# Editing a nanobody against a DUF2591 domain-containing protein

The target is a DUF2591 domain-containing protein from Burkholderiales, possibly a single domain of it.

Target sequence: MKVAELEGALLDYWVARAQEIDGPFARGNYCFIRSGGADVIYSPSGDWARGGPIIEHARIQIVPQDVNHLRWSAYVDEGLKLGAVPVEQYGETPLVAAMRAYVASRFGDNVPDGGI

Starting nanobody: EVQLVESGGGLVQPGGSLRLSCAASGFSVSNGVISWVRQAPGKGLEWIGRIYILGVTNYNPSLKSLVTISRDNSKNTLYLQMNSLRAEDTATYYCAKSDPYSGSSSSGLDGLAYWGQGTTVTVSS

Predicted starting complex, target first:
Amino acid sequence: MKVAELEGALLDYWVARAQEIDGPFARGNYCFIRSGGADVIYSPSGDWARGGPIIEHARIQIVPQDVNHLRWSAYVDEGLKLGAVPVEQYGETPLVAAMRAYVASRFGDNVPDGGI
Amino acid sequence: EVQLVESGGGLVQPGGSLRLSCAASGFSVSNGVISWVRQAPGKGLEWIGRIYILGVTNYNPSLKSLVTISRDNSKNTLYLQMNSLRAEDTATYYCAKSDPYSGSSSSGLDGLAYWGQGTTVTVSS
């Protein structure tokens, strides 16, 4: 499955995997993680409180861009000054673009179908 | 603690081949994004390629036909295979790990947070 096509719970699942969170799972429309002995909603692609720290920590560049009705592009800077190929993704919101770019920075352009 | 140790460097003749190793500790190579980078004498750092967590590779377009990155998860080791070596491939070769929580890392080198000490390859007739 292409990272560029990830959205919702499946995108959030792969963000959790990229964060090395143990045991994320998707159920219904949500991704869950274990926190304090409970399953809690994990939605970095839709919740700035979750996604913002990831953007800050990974220093994800977010740029307004209107390409194929995707209004945002995002870049993870890994080796660009050294000539590395940039990690770039797109989304309808800043968070979706940023979380796709973050996932692609860990796994490349594709992840296994079905979330595993 | 994350550590990377390169080995396999040495003297090789032009046209020869060489496989470098990067032994990892403190993390599993199957859970890291790891790059190969080189520095020729008196030159800047040049990115060679990276391997992603699930094993997909991506290469510097200028080097793509000459190098292959692979790993052996059972030995926790990353490899760089180099073929048809030339004098301009003389360099110190490093492996470097991205940090999934990178930000204001003291490395400052484009999110490459942990570096090995390097292994030197000399291509000379």
């Amino acid at each position: 499955m292409k990272v560029a096509e990830l959205e919702g719970a499946l995108l959030d699942y792969w963000v959790a995997r990229a964060q090395e969170i143990d045991g994320p799972f998707a159920r219904g429309n949500y991704c869950f993680i274990r926190s304090g002995g409970a399953d809690v909603i994990y939605s970095p692609s839709g919740d700035w409180a979750r996604g913002g720290p990831i953007i800050e920590h990974a220093r994800i560049q977010i740029v307004p861009q209107d390409v194929n009705h995707l209004r945002w592009s995002a870049y993870v800077d890994e080796g660009l000054k050294l000539g590395a190929v940039p990690v770039e993704q797109y989304g309808e919101t800043p968070l979706v673009a940023a979380m796709r770019a973050y996932v692609a920075s860990r796994f490349g352009d594709n992840v296994p179908d079905g979330g595993i | 603690e994350v550590q990377l140790v390169e080995s396999g460097g040495g003297l090789v003749q032009p046209g020869g081949s060489l496989r470098l190793s990067c032994a990892a500790s403190g993390f599993s190579v199957s859970n890291g994004v790891i790059s190969w980078v080189r520095q020729a004498p008196g030159k800047g750092l040049e990115w060679i390629g990276r391997i992603y967590i699930l094993g997909v590779t991506n290469y510097n377009p200028s080097l793509k036909s000459l190098v292959t990155i692979s790993r052996d998860n059972s030995k926790n080791t990353l490899y760089l295979q180099m073929n048809s070596l030339r004098a301009e491939d003389t360099a110190t070769y490093y492996c470097a790990k991205s940090d999934p929580y990178s930000g204001s890392s003291s490395s400052g080198l484009d999110g490459l947070a942990y570096w090995g000490q390097g292994t030197t390859v000399t291509v000379s007739s």

The target's site combines helices and loops. It offers hydrophobic surface at Leu82 and Phe107, acidic side chains at Asp77 and Glu78, and further polar groups at His57 and Arg106. The nanobody meets it with both its framework and its variable loops, the CDRs. Numbering is sequential along each chain.

All structures and effects on binding here are computed, not measured. Each candidate is made from, and compared with, the parent sequence, the best design so far.

## Glycine 103 to tyrosine, glycine 108 to methionine

Problem: What happens when two CDR3 glycines acquire large side chains?

Solution: The candidate is predicted to bind far worse and is dropped. In the parent sequence, Gly103 makes a backbone hydrogen bond with target His57, while Gly108 has no lasting contact. Afterward, the nanobody cannot be placed reliably. Bulk or lost flexibility at either position may disturb the loop.

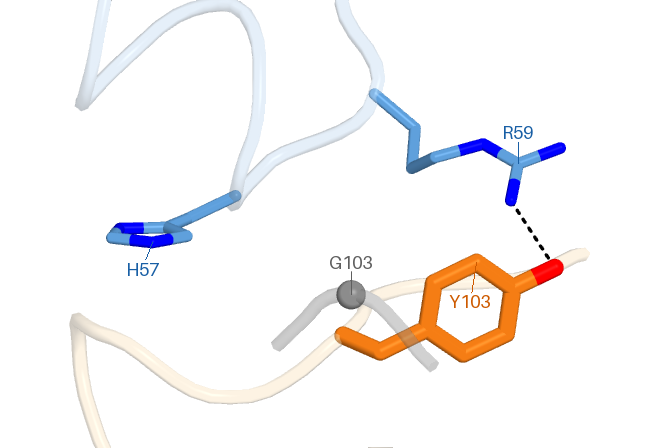
Glycine 103 to tyrosine, with the old residue gray, the new orange, and target His57 and Arg59 blue. In every panel, a dashed line is a polar contact in that particular model; the text follows the consensus of the predictions, so the two can differ.

## Asparagine 31 to glutamine, tyrosine 52 to glutamate, leucine 112 to methionine

Problem: How does the nanobody fare with one edit in each CDR?

Solution: It is far inferior by the score, so the parent sequence stays. Binder Tyr52 originally lies against target Ser105 through Gly108, whereas Asn31 and Leu112 only graze the target. No dependable arrangement emerges after editing. Replacing a well-packed ring with a charge is a plausible cause, though it is not isolated.

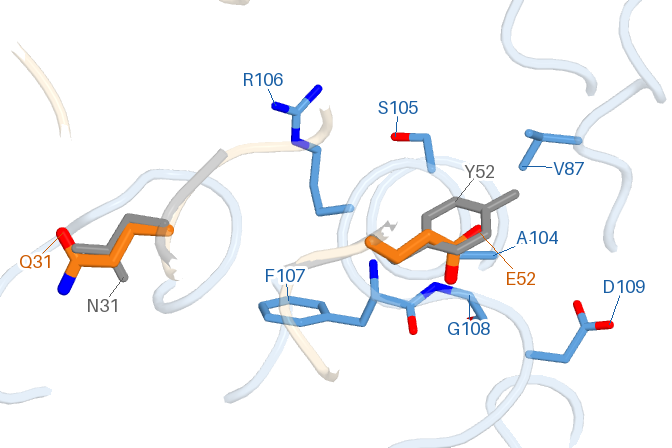
Tyrosine 52 to glutamate and asparagine 31 to glutamine, overlaid on the earlier pose near target Arg106 and Phe107.

## Serine 28 to threonine, leucine 112 to phenylalanine

Problem: What do an extra methyl in CDR1 and a ring in CDR3 do?

Solution: They are predicted to improve binding, and both are carried forward. Binder Leu112 only brushes target Leu82, but Phe112 rests against target Glu78 and Gly79, where a flat ring may suit the exposed backbone. Binder Arg50 gains a salt bridge to Glu78, and binder Asp110 no longer sits near the like charge of target Asp77. Position 28 has no stable contact either way.

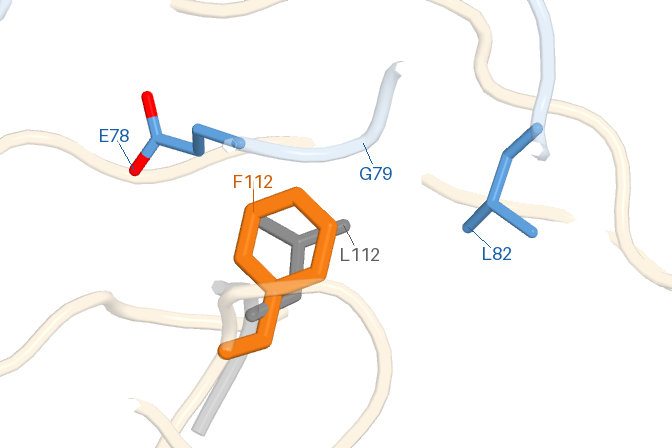
Leucine 112 to phenylalanine, with target Glu78, Gly79 and Leu82.

## Leucine 54 to methionine, glycine 103 to serine

Problem: Do a more flexible CDR2 side chain and a CDR3 hydroxyl matter?

Solution: Predicted binding is about the same, and neither edit is kept. Binder Met54 covers target Phe107 and Pro112 as leucine does, consistent with their similar hydrophobic character. Binder position 103, out of contact in this parent sequence, now lightly touches target His57.

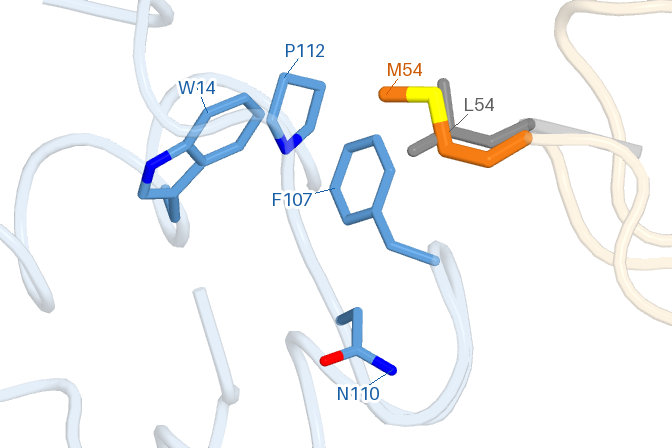
Leucine 54 to methionine, beside target Phe107 and Pro112.

## Valine 33 to threonine, phenylalanine 112 to leucine

Problem: What if CDR1 becomes more polar while CDR3 regains its leucine?

Solution: This is expected to hurt greatly and is rejected. The parent sequence sets Val33 against target Arg106 and Phe112 against target Glu78 and Gly79; the candidate has no trustworthy placement. Because the starting design docks with Leu112, the hydroxyl at 33 probably contributes.

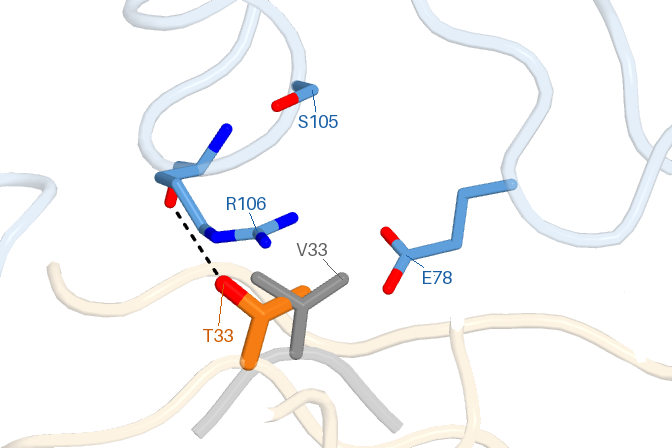
Valine 33 to threonine, with target Glu78, Ser105 and Arg106.

## Isoleucine 34 to methionine, aspartate 99 to serine

Problem: What follows from a hydrophobic swap in CDR1 and one less charge in CDR3?

Solution: The pair is computed to be unfavorable and is set aside. Binder position 34 stays out of contact. Binder Asp99 skims target His57, and Ser99 skims Arg106 too. The backbone hydrogen bond from binder Asn31 to Arg106 disappears, but these small differences do not clearly explain the result.

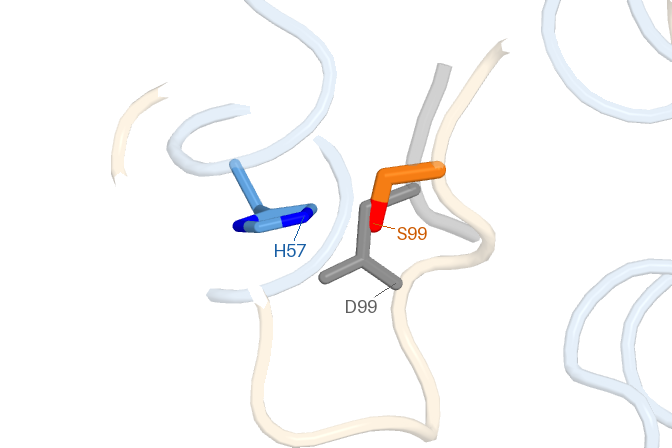
Aspartate 99 to serine, near target His57.

## Serine 98 to histidine, serine 102 to tyrosine

Problem: How do rings compare with two CDR3 serines?

Solution: They are predicted to impair binding, so the serines stay. Binder His98 still touches target Glu78 but lacks serine's hydrogen bond, and Tyr102, like Ser102, only grazes target His57. Binder Asp110 again approaches target Asp77, so repulsion may contribute.

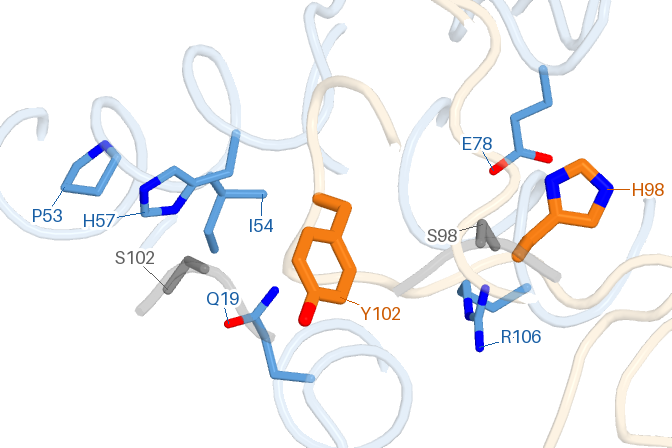
Serine 98 to histidine and serine 102 to tyrosine, with target His57, Glu78 and Arg106.

## Tyrosine 52 to leucine, serine 98 to histidine, glycine 111 to glutamine

Problem: What if CDR2 trades a ring for leucine while CDR3 gains bulk?

Solution: Predicted binding is far worse, and the edits are discarded. Binder Tyr52 spans target Val87 and Ser105 through Gly108, whereas Leu52 reaches only Phe107. Binder His98 hydrogen-bonds to target Glu78 and Arg106, and Gln111 to the target's Gly79 backbone. These bonds apparently cannot offset the lost packing and other contacts.

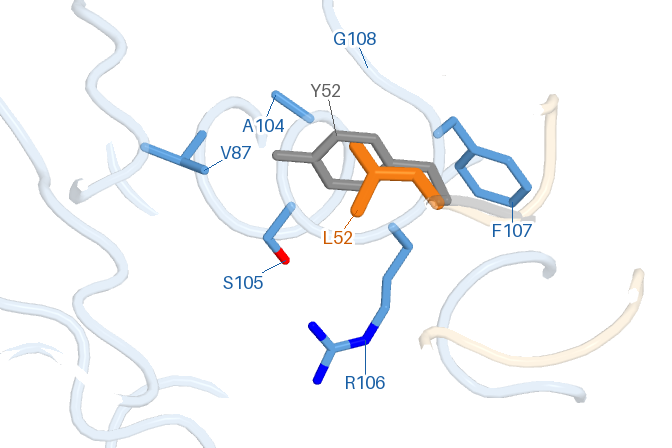
Tyrosine 52 to leucine, with target Val87 and Ala104 through Gly108.

## Serine 105 to asparagine, phenylalanine 112 to tyrosine

Problem: What do an amide and a ring hydroxyl change in CDR3?

Solution: The candidate is roughly level by the score, and the parent sequence stands. Binder Tyr112 keeps the ring's contacts with target Glu78 and Gly79, while binder position 105 remains unengaged. Glu78 loses its salt bridge to binder Arg50 and hydrogen bond to binder Ser98, suggesting that neither is essential.

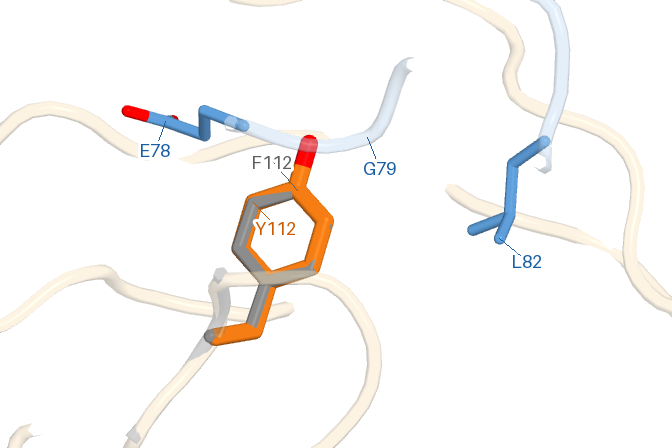
Phenylalanine 112 to tyrosine, with target Glu78, Gly79 and Leu82.

## Aspartate 99 to serine, glycine 103 to serine, serine 107 to tyrosine

Problem: How do two familiar CDR3 edits behave alongside a new tyrosine?

Solution: The candidate is predicted to bind better and becomes the parent sequence. Binder Ser107 hardly reaches the target, but Tyr107 lies against target Ala58 and Arg59 and hydrogen-bonds to the Asp77 backbone, using both ring and hydroxyl. Binder Ser99 gains a backbone hydrogen bond to target Arg106, and Ser103 brushes target His57. Binder Tyr101 also settles against target His57, Ala58 and Val76. Tyr107 is a likely contributor, but the edits share the credit.

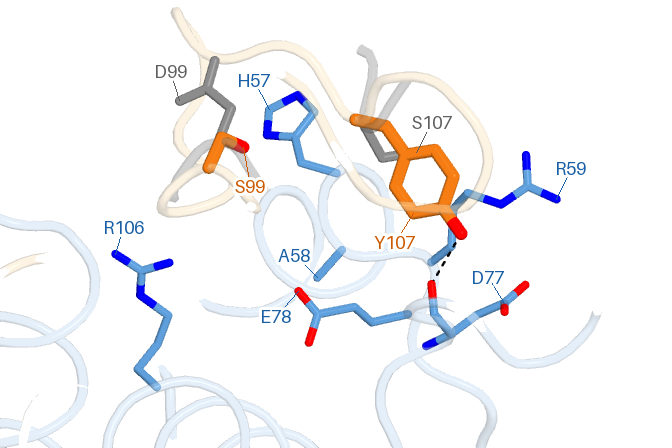
Serine 107 to tyrosine and aspartate 99 to serine, with target Ala58, Arg59, Asp77 and Arg106.

## Serine 102 to leucine, aspartate 110 to serine, phenylalanine 112 to lysine

Problem: How does a more positive CDR3 fare beside the target's acidic loop?

Solution: It is computed to be strongly unfavorable and is not kept. The nanobody shifts, and Lys112 loses the ring's contacts without finding a steady partner. Binder Ser110 touches target His57, giving up aspartate's contacts with target Gly79 and Leu82. Binder position 102 remains peripheral. Complementary charge seems a poor substitute for fit here.

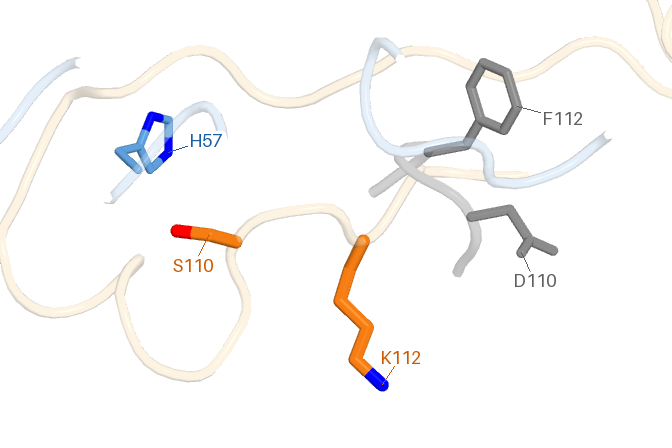
Aspartate 110 to serine and phenylalanine 112 to lysine, with target His57 and the old binder overlaid on the new pose.

## Leucine 54 to isoleucine, serine 103 to glycine, aspartate 110 to glycine

Problem: What comes of moving a branch in CDR2 and putting two glycines in CDR3?

Solution: The edits are expected to hurt greatly, and none is retained. Binder Ile54 keeps target Pro112 but loses Phe107. Binder Gly110 keeps the backbone bond to target Gly79 but loses Leu82, and Gly103 leaves target His57. Reduced packing and a looser loop could both be responsible.

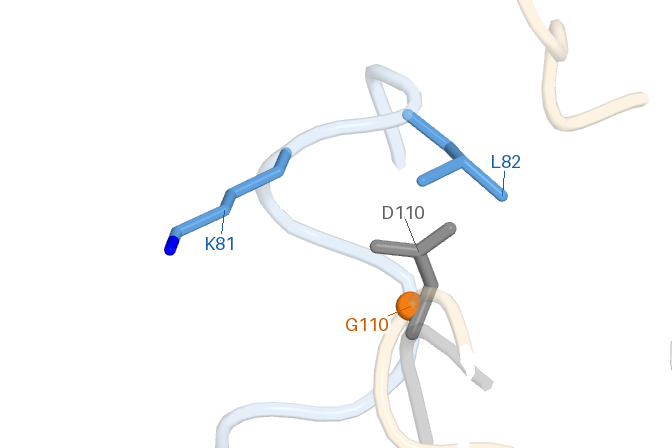
Aspartate 110 to glycine, near target Lys81 and Leu82.

## Isoleucine 34 to methionine, tyrosine 52 to phenylalanine

Problem: What if the CDR1 methionine returns while CDR2 sheds a hydroxyl?

Solution: This candidate is superior by the score, and both edits are adopted. Binder Phe52 retains target Ser105 through Gly108 and adds Val87, so the ring appears sufficient. Binder Tyr107 gains another hydrogen bond to target Asp77, although the Arg50 salt bridge goes. Met34 has no steady contact, leaving its role unclear.

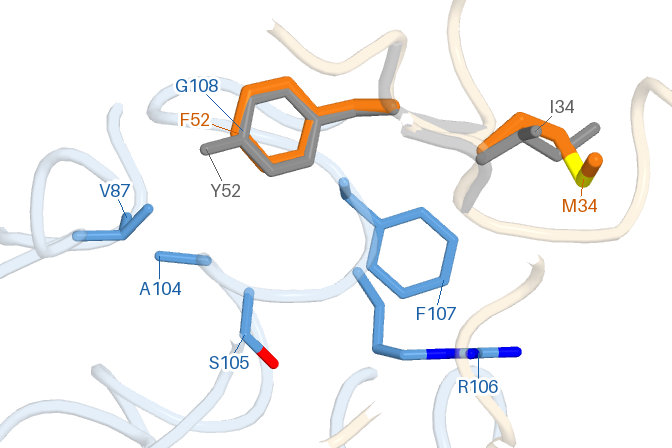
Tyrosine 52 to phenylalanine and isoleucine 34 to methionine, with target Val87 and Ala104 through Gly108.

## Isoleucine 53 to tyrosine, tyrosine 107 to asparagine

Problem: What happens when CDR2 gains a tyrosine and CDR3 gives one up?

Solution: The exchange is predicted to impair binding severely, so the parent sequence remains. Binder Tyr53 preserves contacts with target Arg106 and Phe107 and adds a hydrogen bond to Glu20. Binder Asn107, however, loses target Arg59 and Asp77, which seems the likelier cause.

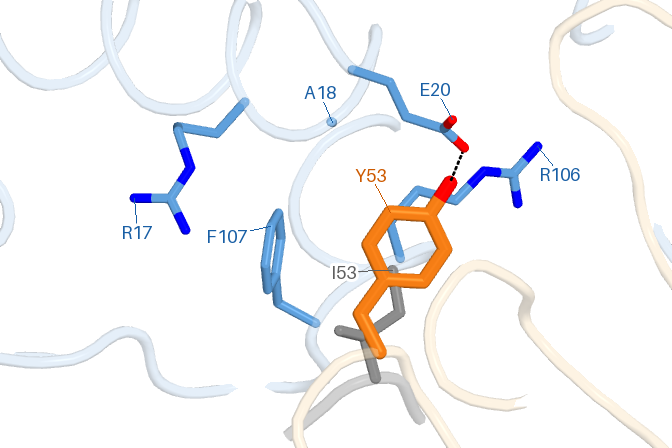
Isoleucine 53 to tyrosine, with target Glu20, Arg106 and Phe107.

## Serine 98 to lysine, serine 104 to histidine

Problem: How do these CDR3 edits fare, with lysine near target Glu78?

Solution: They are far inferior by the score and are dropped. Binder Lys98 touches Glu78 with neither a salt bridge nor serine's hydrogen bond, and His104 merely grazes target Glu56. Binder Ser99 and Pro100 lose backbone bonds to target Arg106 and Tyr102, suggesting that added bulk displaces the loop.

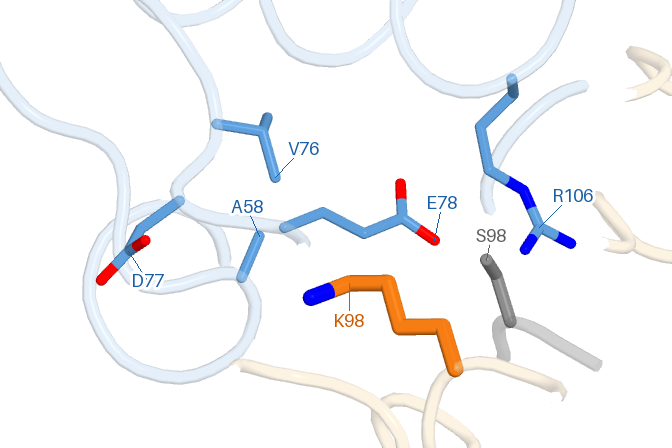
Serine 98 to lysine, with target Asp77, Glu78 and Arg106.

## The final design and what the target favors

The best design is predicted to bind far better than the start. It carries serine 28 to threonine, isoleucine 34 to methionine, tyrosine 52 to phenylalanine, aspartate 99 to serine, glycine 103 to serine, serine 107 to tyrosine and leucine 112 to phenylalanine.

Final sequence: EVQLVESGGGLVQPGGSLRLSCAASGFTVSNGVMSWVRQAPGKGLEWIGRIFILGVTNYNPSLKSLVTISRDNSKNTLYLQMNSLRAEDTATYYCAKSSPYSSSSSYGLDGFAYWGQGTTVTVSS

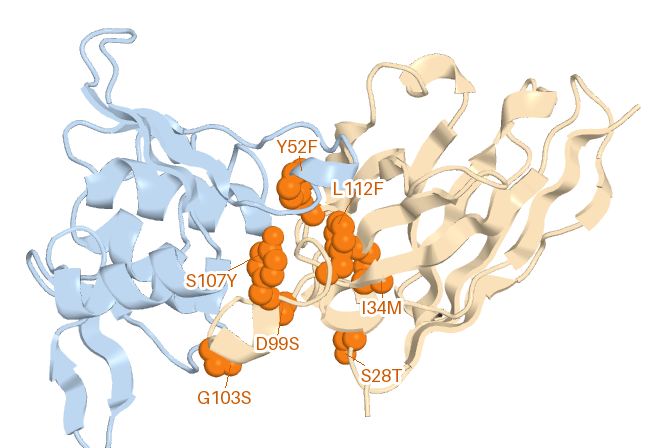
The final complex, with the target pale blue, the binder pale orange and side chains that differ from the start as orange spheres.

The predictions favor aromatic rings at three binder positions: 52 against target Ser105 through Gly108, 112 against target Glu78 and Gly79, and 107, where tyrosine meets target Arg59 and hydrogen-bonds to Asp77. Binder Tyr101 adds packing around target His57 and Val76.

The favored designs also keep their hydrophobic contacts. Framework Val37, Leu45 and Trp47 surround target Leu82, while binder Val33, Ile53 and Leu54 cover target Arg106, Phe107 and Pro112. In CDR3, the predictions favor small residues at 98 and 103, and keeping Asp110 against target Gly79 and Leu82.

They disfavor replacing the rings at 52, 107 and 112 with nonaromatic side chains, crowding position 98, or trading packing for charge. Because the edits come in groups, each single-position preference remains an inference.